# Binder edits at the surface of a DUF2513 protein

The surface covered by the binder on its target, a DUF2513 domain-containing protein from Bacillales, was formed by strands, their neighbouring loops and part of a helix. It mixed exposed aliphatic and aromatic side chains with polar and charged groups. The binder was a 64-residue miniprotein with two helices.

Target sequence: MKLNHECVRHILLTVEESDNNEVLSLHFLSQKPNLHIYLESEILYTIQKLVEAGYIQATVKSTPEIQHAVISSITWNGHQFLDNIRETSIWEATKIRAAKLGSVSLPILSELAKSYITEKLGLN

Starting binder sequence: DEEVIRQLEEYIRHIERDLERLARKIRRAPPGSAEWERLVDIYRFLLRMLEMLKRRVRRYRAAQ

In the starting complex, the binder's first helix ran from target His27 and Phe28 to the loop carrying Glu65 and Ile66. Its second helix returned across the strand residues Thr59, Lys61 and His68 towards Val23 and Asn21 in another target loop. All structures and binding effects described here, however plausible, were computed and not measured. Each round edited the best design so far, called the reference, and was compared with it.

## The edges, the centre and the turn between the helices

Round 1 introduced Q7W/R56A, and predicted binding was much weaker. Binder Gln7 had rested against target Phe28, and binder Arg56 against target Val23, but the variant could not be placed reliably on the target. The bulky tryptophan may have fitted poorly, or alanine may have left Val23 uncovered; the paired edits did not separate these possibilities.

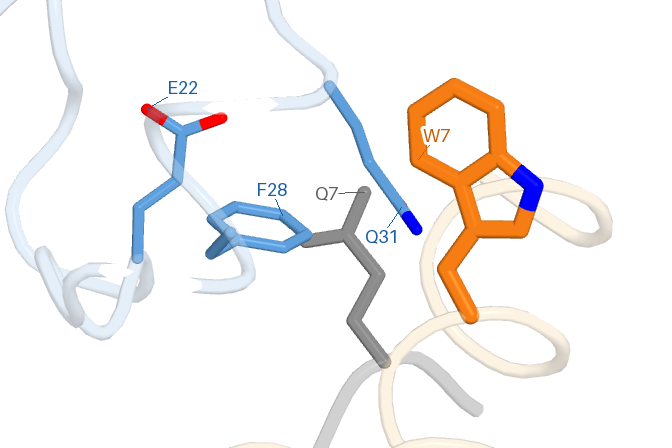
Q7W beside target Glu22, Phe28 and Gln31, with the old side chain in gray, the new one in orange and target residues in blue. Only one of the repeated predictions is pictured each time, with dashes for its possible hydrogen bonds; the discussion ignores those that don't recur across predictions.

In round 2, L46H caused a steep fall in predicted affinity. Binder Leu46, in the middle of the second helix, had lain against target Ile66 and His68, and with histidine no dependable binding arrangement emerged. A flat, polar ring was probably a poor substitute for an aliphatic side chain at the centre of the interface.

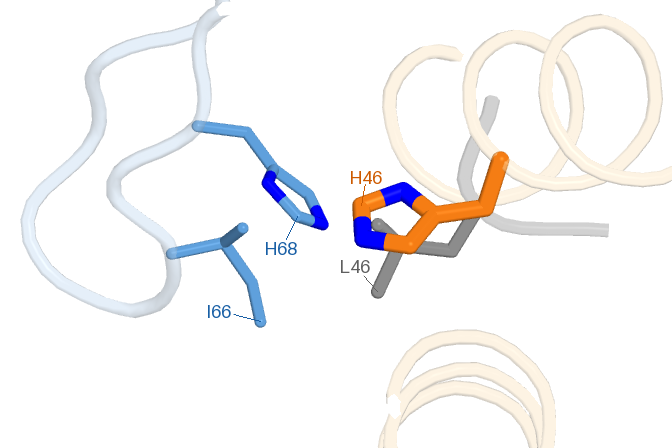
L46H with target Ile66 and His68.

Round 3 tested R27P, which was predicted to strengthen binding greatly and became the reference. Neither arginine nor proline at this position, near the end of the first helix, kept a steady contact with the target, yet the interface shifted. Binder Leu8 moved from target Val23 to Phe28, from which binder Gln7 largely withdrew. Binder Tyr11 switched its hydrogen bond from target His68 to Ser25, and binder Arg21 settled against target Ile66. Proline restricts the backbone and interrupts helices, so it may have acted indirectly, altering the turn and the way the helices met the target.

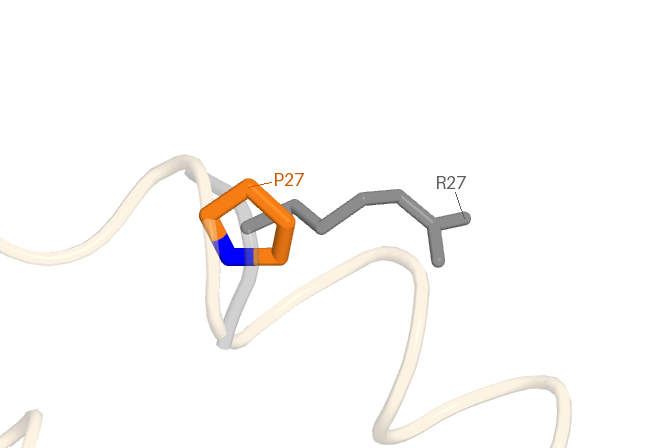
R27P, with the old binder laid onto the new pose and no target residue close enough to be drawn.

## The patch around target Val23 and Phe28

With M49F in round 4, predicted binding was essentially unchanged, and the edit was not kept. Binder Met49 touched target Val70, whereas phenylalanine reached Val23 as well. Binder Leu53 also gained contact with Val23 while binder Met52 lost it, suggesting that hydrophobic coverage had been redistributed with little net benefit.

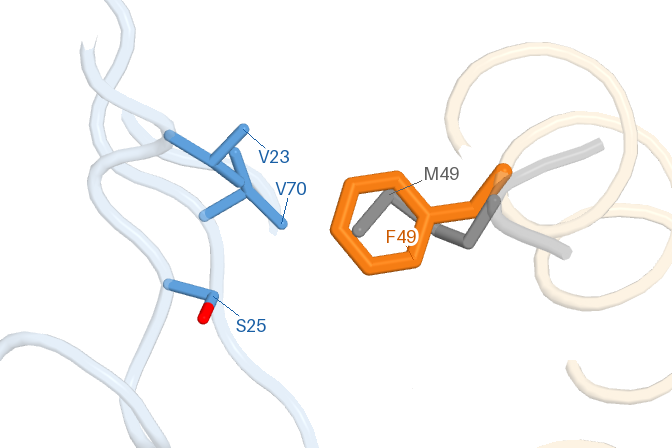
M49F among target Val23, Ser25 and Val70.

Round 5 made the edit Q7Y, and predicted affinity fell sharply. Tyrosine lay against target Phe28, which the glutamine had only grazed. However, the hydrogen bonds from binder Tyr11 to target Ser25 and from binder Arg21 to the backbone of target Glu65 disappeared. Accommodating the ring may have displaced the first helix, at a cost greater than the value of the aromatic contact.

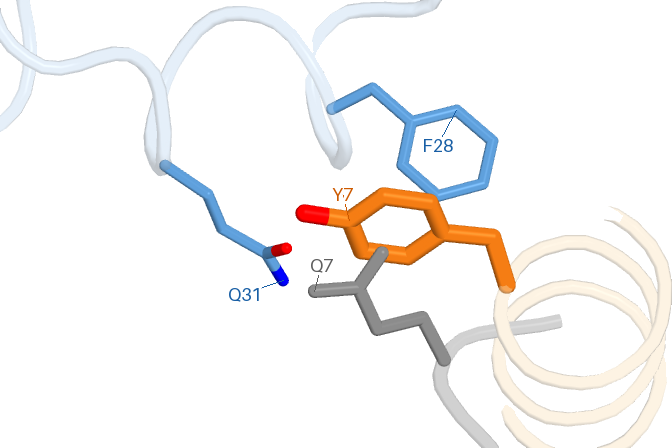
Q7Y next to target Phe28 and Gln31.

Y11F/L53F, in round 6, was predicted to weaken binding severely. Binder Tyr11 had fitted against target Ser25, His27 and Phe28 while hydrogen bonding to Ser25, and binder Leu53 had just brushed target Val23. The variant had no well-defined position on the target. Loss of the tyrosine hydroxyl was a plausible cause, although the added bulk at position 53 could also have contributed.

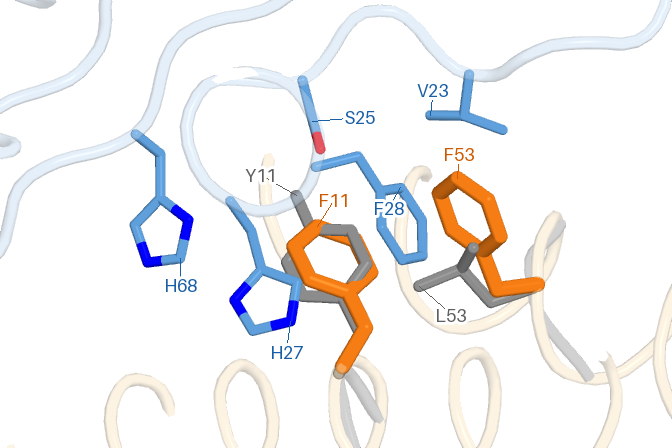
Y11F/L53F laid onto the earlier design's pose, with target Val23, Ser25, His27, Phe28 and His68.

## The strands and their flanking loops

Round 7 combined I42V/R56K; predicted binding was stronger, and both edits joined R27P in the reference. The smaller Val42 preserved the isoleucine's contacts with target Lys61 and Ser62, and neighbouring binder Asp41 came to lie against Lys61. Binder Lys56 stayed on target Val23, though in this model it lacked the arginine's hydrogen bond to the backbone of target Asn21. Binder Arg21 also lost its bond to the target Glu65 backbone. Valine may have let the helix sit closer to the strand, but neither edit was tested alone.

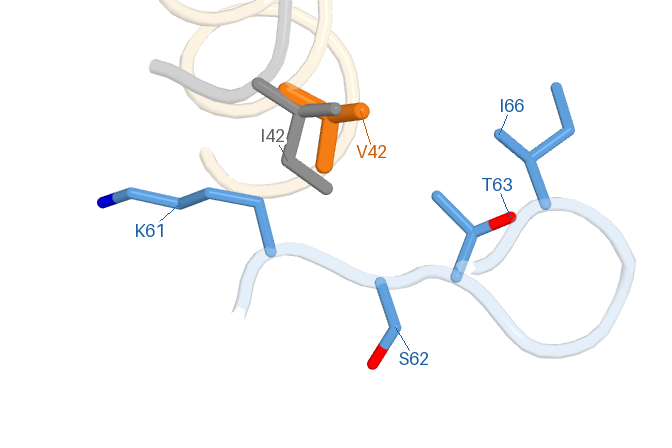
I42V with target Lys61, Ser62, Thr63 and Ile66.

In round 8, R21K left predicted affinity about level and was not adopted. Lysine leaned on target Ile66 as arginine had, and binder Arg38 picked up a contact with target Thr63. Lysine and arginine both have a hydrocarbon stem, which presumably served equally well against the isoleucine.

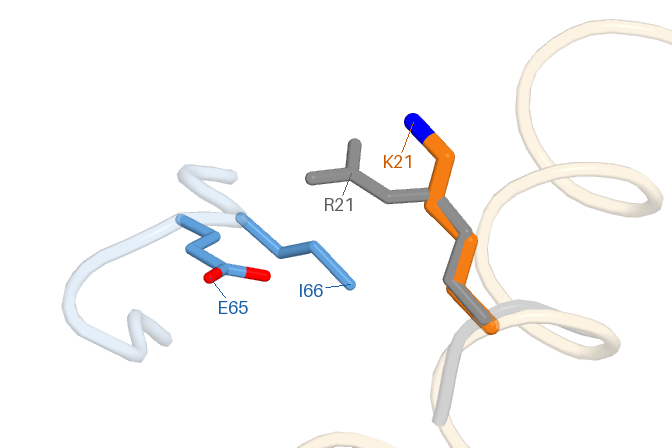
R21K beside target Glu65 and Ile66.

Round 9 introduced L46E, and predicted binding became far weaker. The leucine's contact with target His68 gave way to a complex whose geometry was uncertain. Burying a carboxylate requires stripping away its water, and the result, like that with histidine, suggested that this position needed a nonpolar side chain.

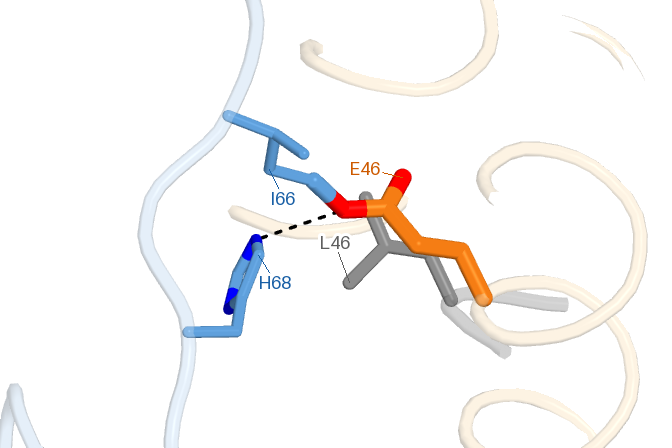
L46E near target Ile66 and His68.

After K56Y in round 10, predicted affinity dropped a long way. Binder Lys56 had extended over target Val23, whereas tyrosine gave up that contact and only skimmed target Asn21. The rigid ring apparently could not follow the path available to a flexible lysine or arginine.

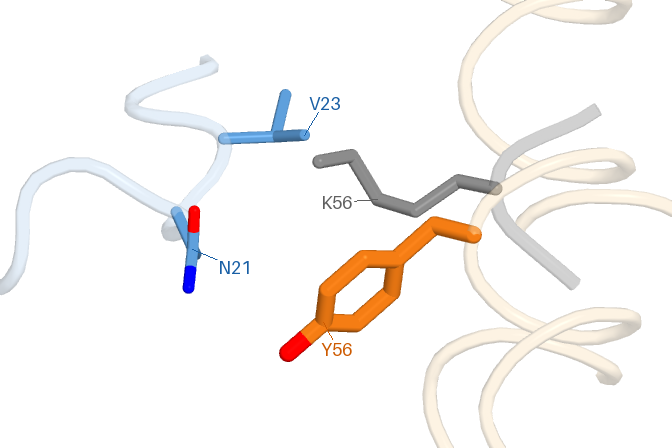
K56Y with target Asn21 and Val23.

## The target helix and the adjoining strand face

Round 11 tested Q7K, which made no appreciable difference to predicted binding, so glutamine stayed. Lysine made fuller contact with target Phe28, without the loss of hydrogen bonds that had accompanied tyrosine. A flexible chain seemed easier to accommodate here than a ring, but closer contact with Phe28 brought no evident advantage.

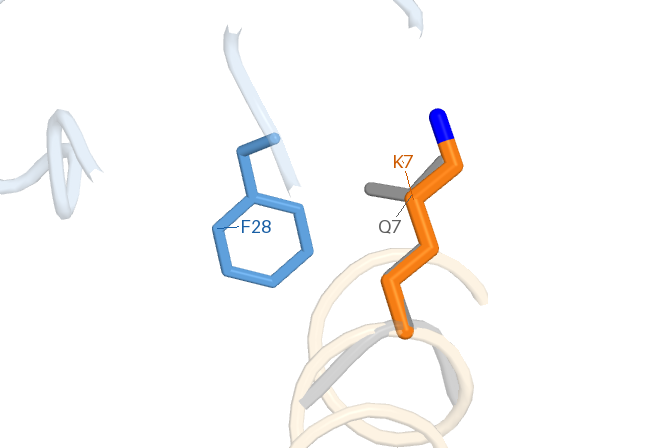
Q7K beside target Phe28.

In round 12, F45Y was predicted to weaken binding. Both rings lay across target Thr59 and Lys61, and in the variant binder Arg38 and Val42 also reached target Thr63. The contacts therefore did not explain the decline, although the added hydroxyl may have been awkward to solvate at the interface.

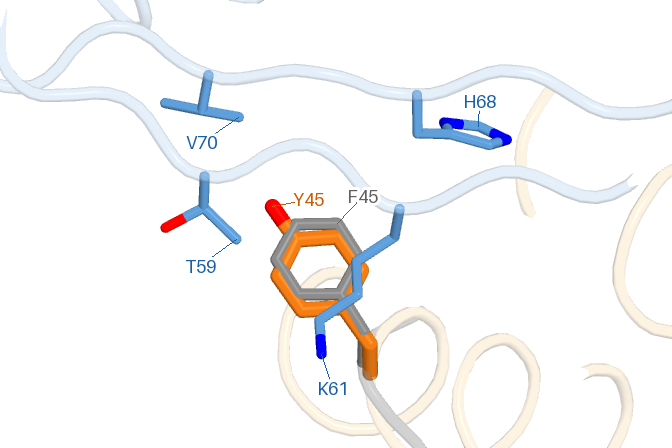
F45Y with target Thr59, Lys61, His68 and Val70.

L46N followed in round 13, with a large fall in predicted affinity. Where leucine had held against target His68, asparagine yielded no trustworthy placement of the binder. Because asparagine is neutral and close to leucine in size, polarity was a likelier common cause of the losses at this position than charge or bulk alone.

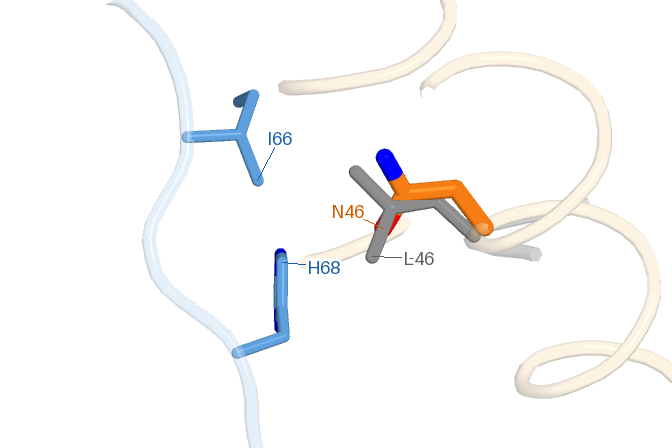
L46N alongside target Ile66 and His68.

Round 14 paired Y11E/D41S, and predicted binding was much weaker. Binder Glu11 retained a hydrogen bond to target Ser25 but lost the ring's packing against Ser25, His27 and Phe28. Binder Ser41 offered target Lys61 a hydrogen bond in place of the aspartate's salt bridge and close packing. Binder Leu8 and Met52 also parted from target Phe28 and Val23, respectively. New contacts from binder His14, Arg38 and Tyr60 to target His27, Thr63 and Asn21 evidently did not compensate. Either edit, or both, could have been responsible.

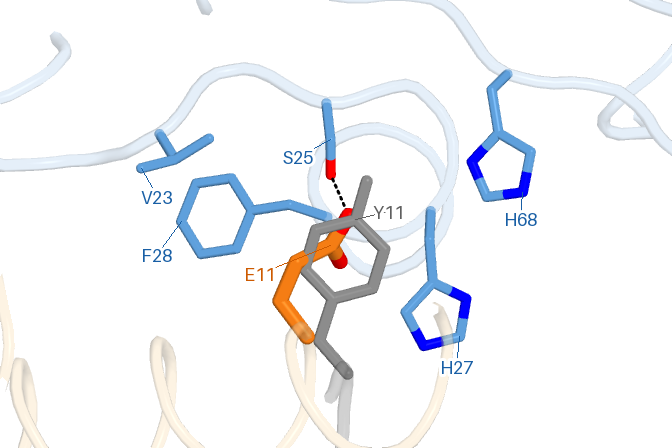
Y11E among target Val23, Ser25, His27, Phe28 and His68.

## The target segment from Lys61 to Ile66

Under R38H in round 15, predicted affinity held roughly steady, and the reference was retained. Binder Arg38 had made only glancing contact with target Ser62 and Thr63. Histidine formed a hydrogen bond to the Ser62 backbone, but binder Val42 lost its contact with the same serine, so the changes may have offset each other.

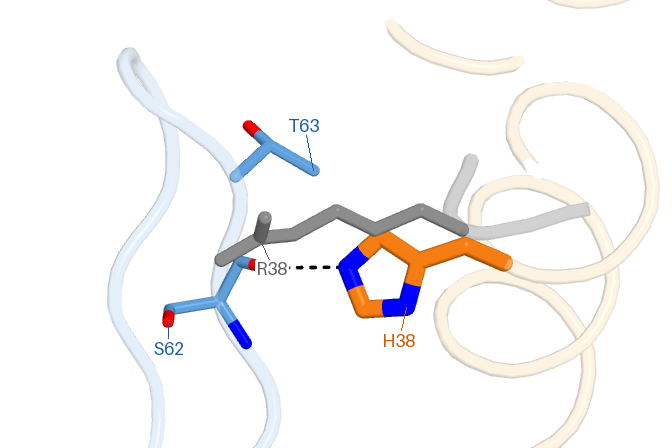
R38H near target Ser62 and Thr63.

Round 16 introduced D41Q, which was predicted to weaken binding greatly. Binder Asp41 had lain against target Lys61 and formed a salt bridge with it, and with glutamine the binder's position became uncertain. The longer, neutral amide could not supply that charge pairing. This single edit supported the inference that losing Asp41 had contributed to the result of round 14.

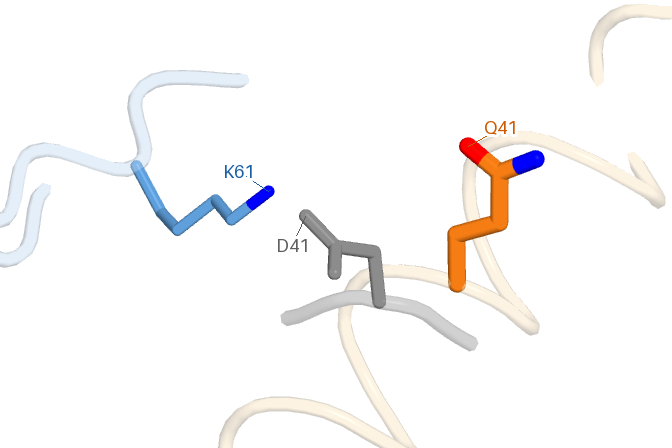
D41Q with target Lys61.

With L8I/R21M in round 17, predicted affinity fell. Binder Ile8 scarcely reached target Phe28, on which leucine had rested. Binder Met21 kept the contact with target Ile66, and binder Val42 gained one with target Thr63. Isoleucine branches nearer the backbone than leucine, and its poorer reach was a plausible explanation, though an effect of the methionine could not be excluded.

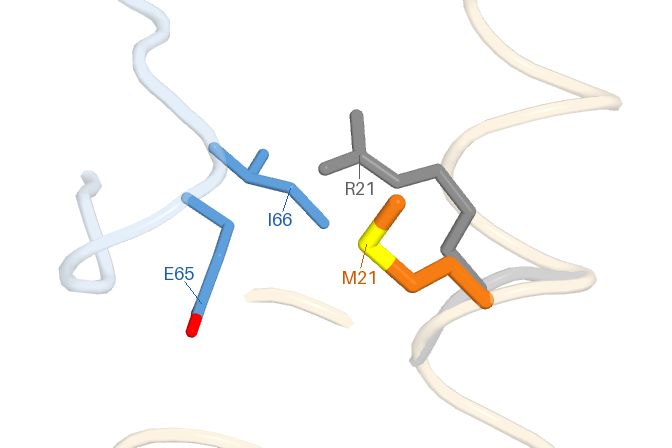
R21M next to target Glu65 and Ile66.

Round 18 tested R38N; predicted affinity rose, and the edit was carried into the reference. Asparagine replaced the arginine's marginal contacts with a hydrogen bond to the backbone of target Ser62. Unlike histidine, it did so while binder Val42 remained against that serine. The compact amide probably supplied the bond without disturbing the neighbouring packing.

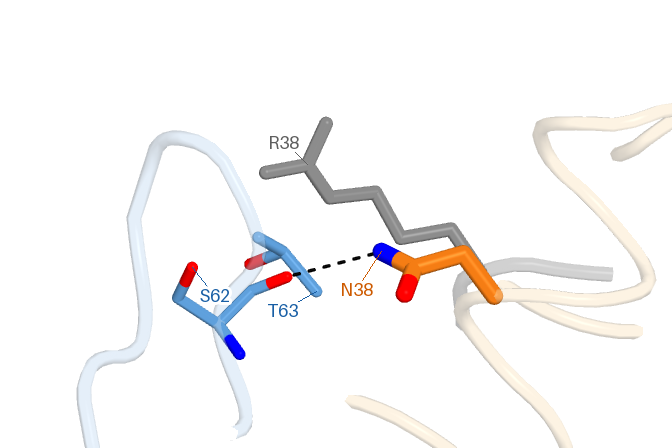
R38N beside target Ser62 and Thr63.

In round 19, R21I left predicted binding much as it was, and arginine was kept. Isoleucine met target Ile66 just as arginine had. Together with the lysine variant, this suggested that hydrocarbon contact was sufficient at binder position 21 and that a positive charge was dispensable.

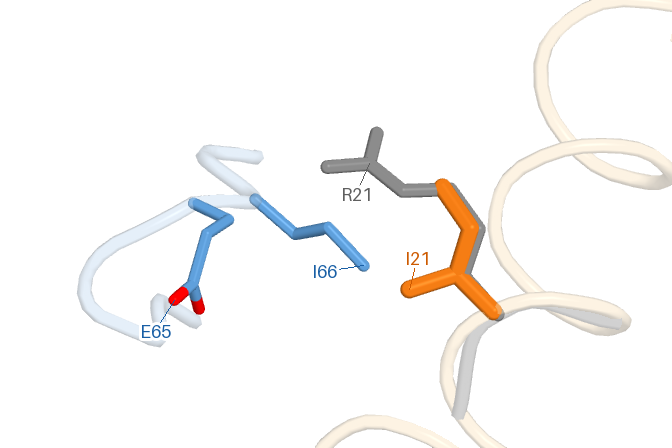
R21I with target Glu65 and Ile66.

## The interface as a whole

The best design overall was that of round 18, carrying R27P/R38N/I42V/R56K. Its predicted binding was far stronger than that of the starting design, and its interface was modelled with confidence.

Final binder sequence: DEEVIRQLEEYIRHIERDLERLARKIPRAPPGSAEWENLVDVYRFLLRMLEMLKRKVRRYRAAQ

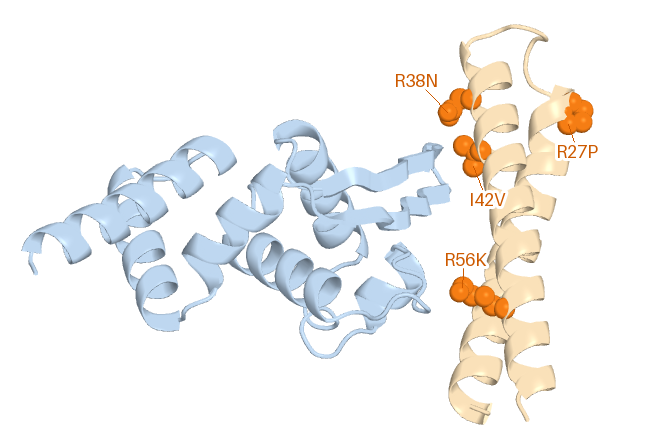
The whole final complex, with the target in pale blue, the binder in pale orange and the side chains that differ from the start as orange spheres.

The predictions favoured a nonpolar centre bordered by well-placed polar groups. On the binder's second helix, this meant aliphatic Leu46 against target His68, Phe45 across target Thr59 and Lys61, and compact Val42 against target Lys61 and Ser62, with Met49 and Met52 covering target Val70 and Val23. Around these, the favoured residues were acidic Asp41 opposite target Lys61, the short amide of Asn38 at the target Ser62 backbone, and flexible Lys56 over target Val23. In the final model, Lys56 also hydrogen bonded to the target Asn21 backbone.

On the first helix, the predictions favoured Leu8 against target Phe28, and Tyr11, which combined a hydrogen bond to target Ser25 with ring packing against His27 and Phe28. Binder Asp18 bonded to target His68, binder Leu22 touched target Ile66, and binder Lys25 formed a salt bridge with target Glu65, although none of these was edited. Pro27 gave the largest predicted gain from outside the interface, while positions 21 and 49 tolerated some variation.

The changes to avoid, on these predictions, were polar residues at binder position 46, loss of the aspartate at 41, a hydroxyl on the ring at 45, and large aromatic side chains at 7 or 56. Replacing Tyr11 or Leu8 also appeared unfavourable, although that evidence came only from paired edits.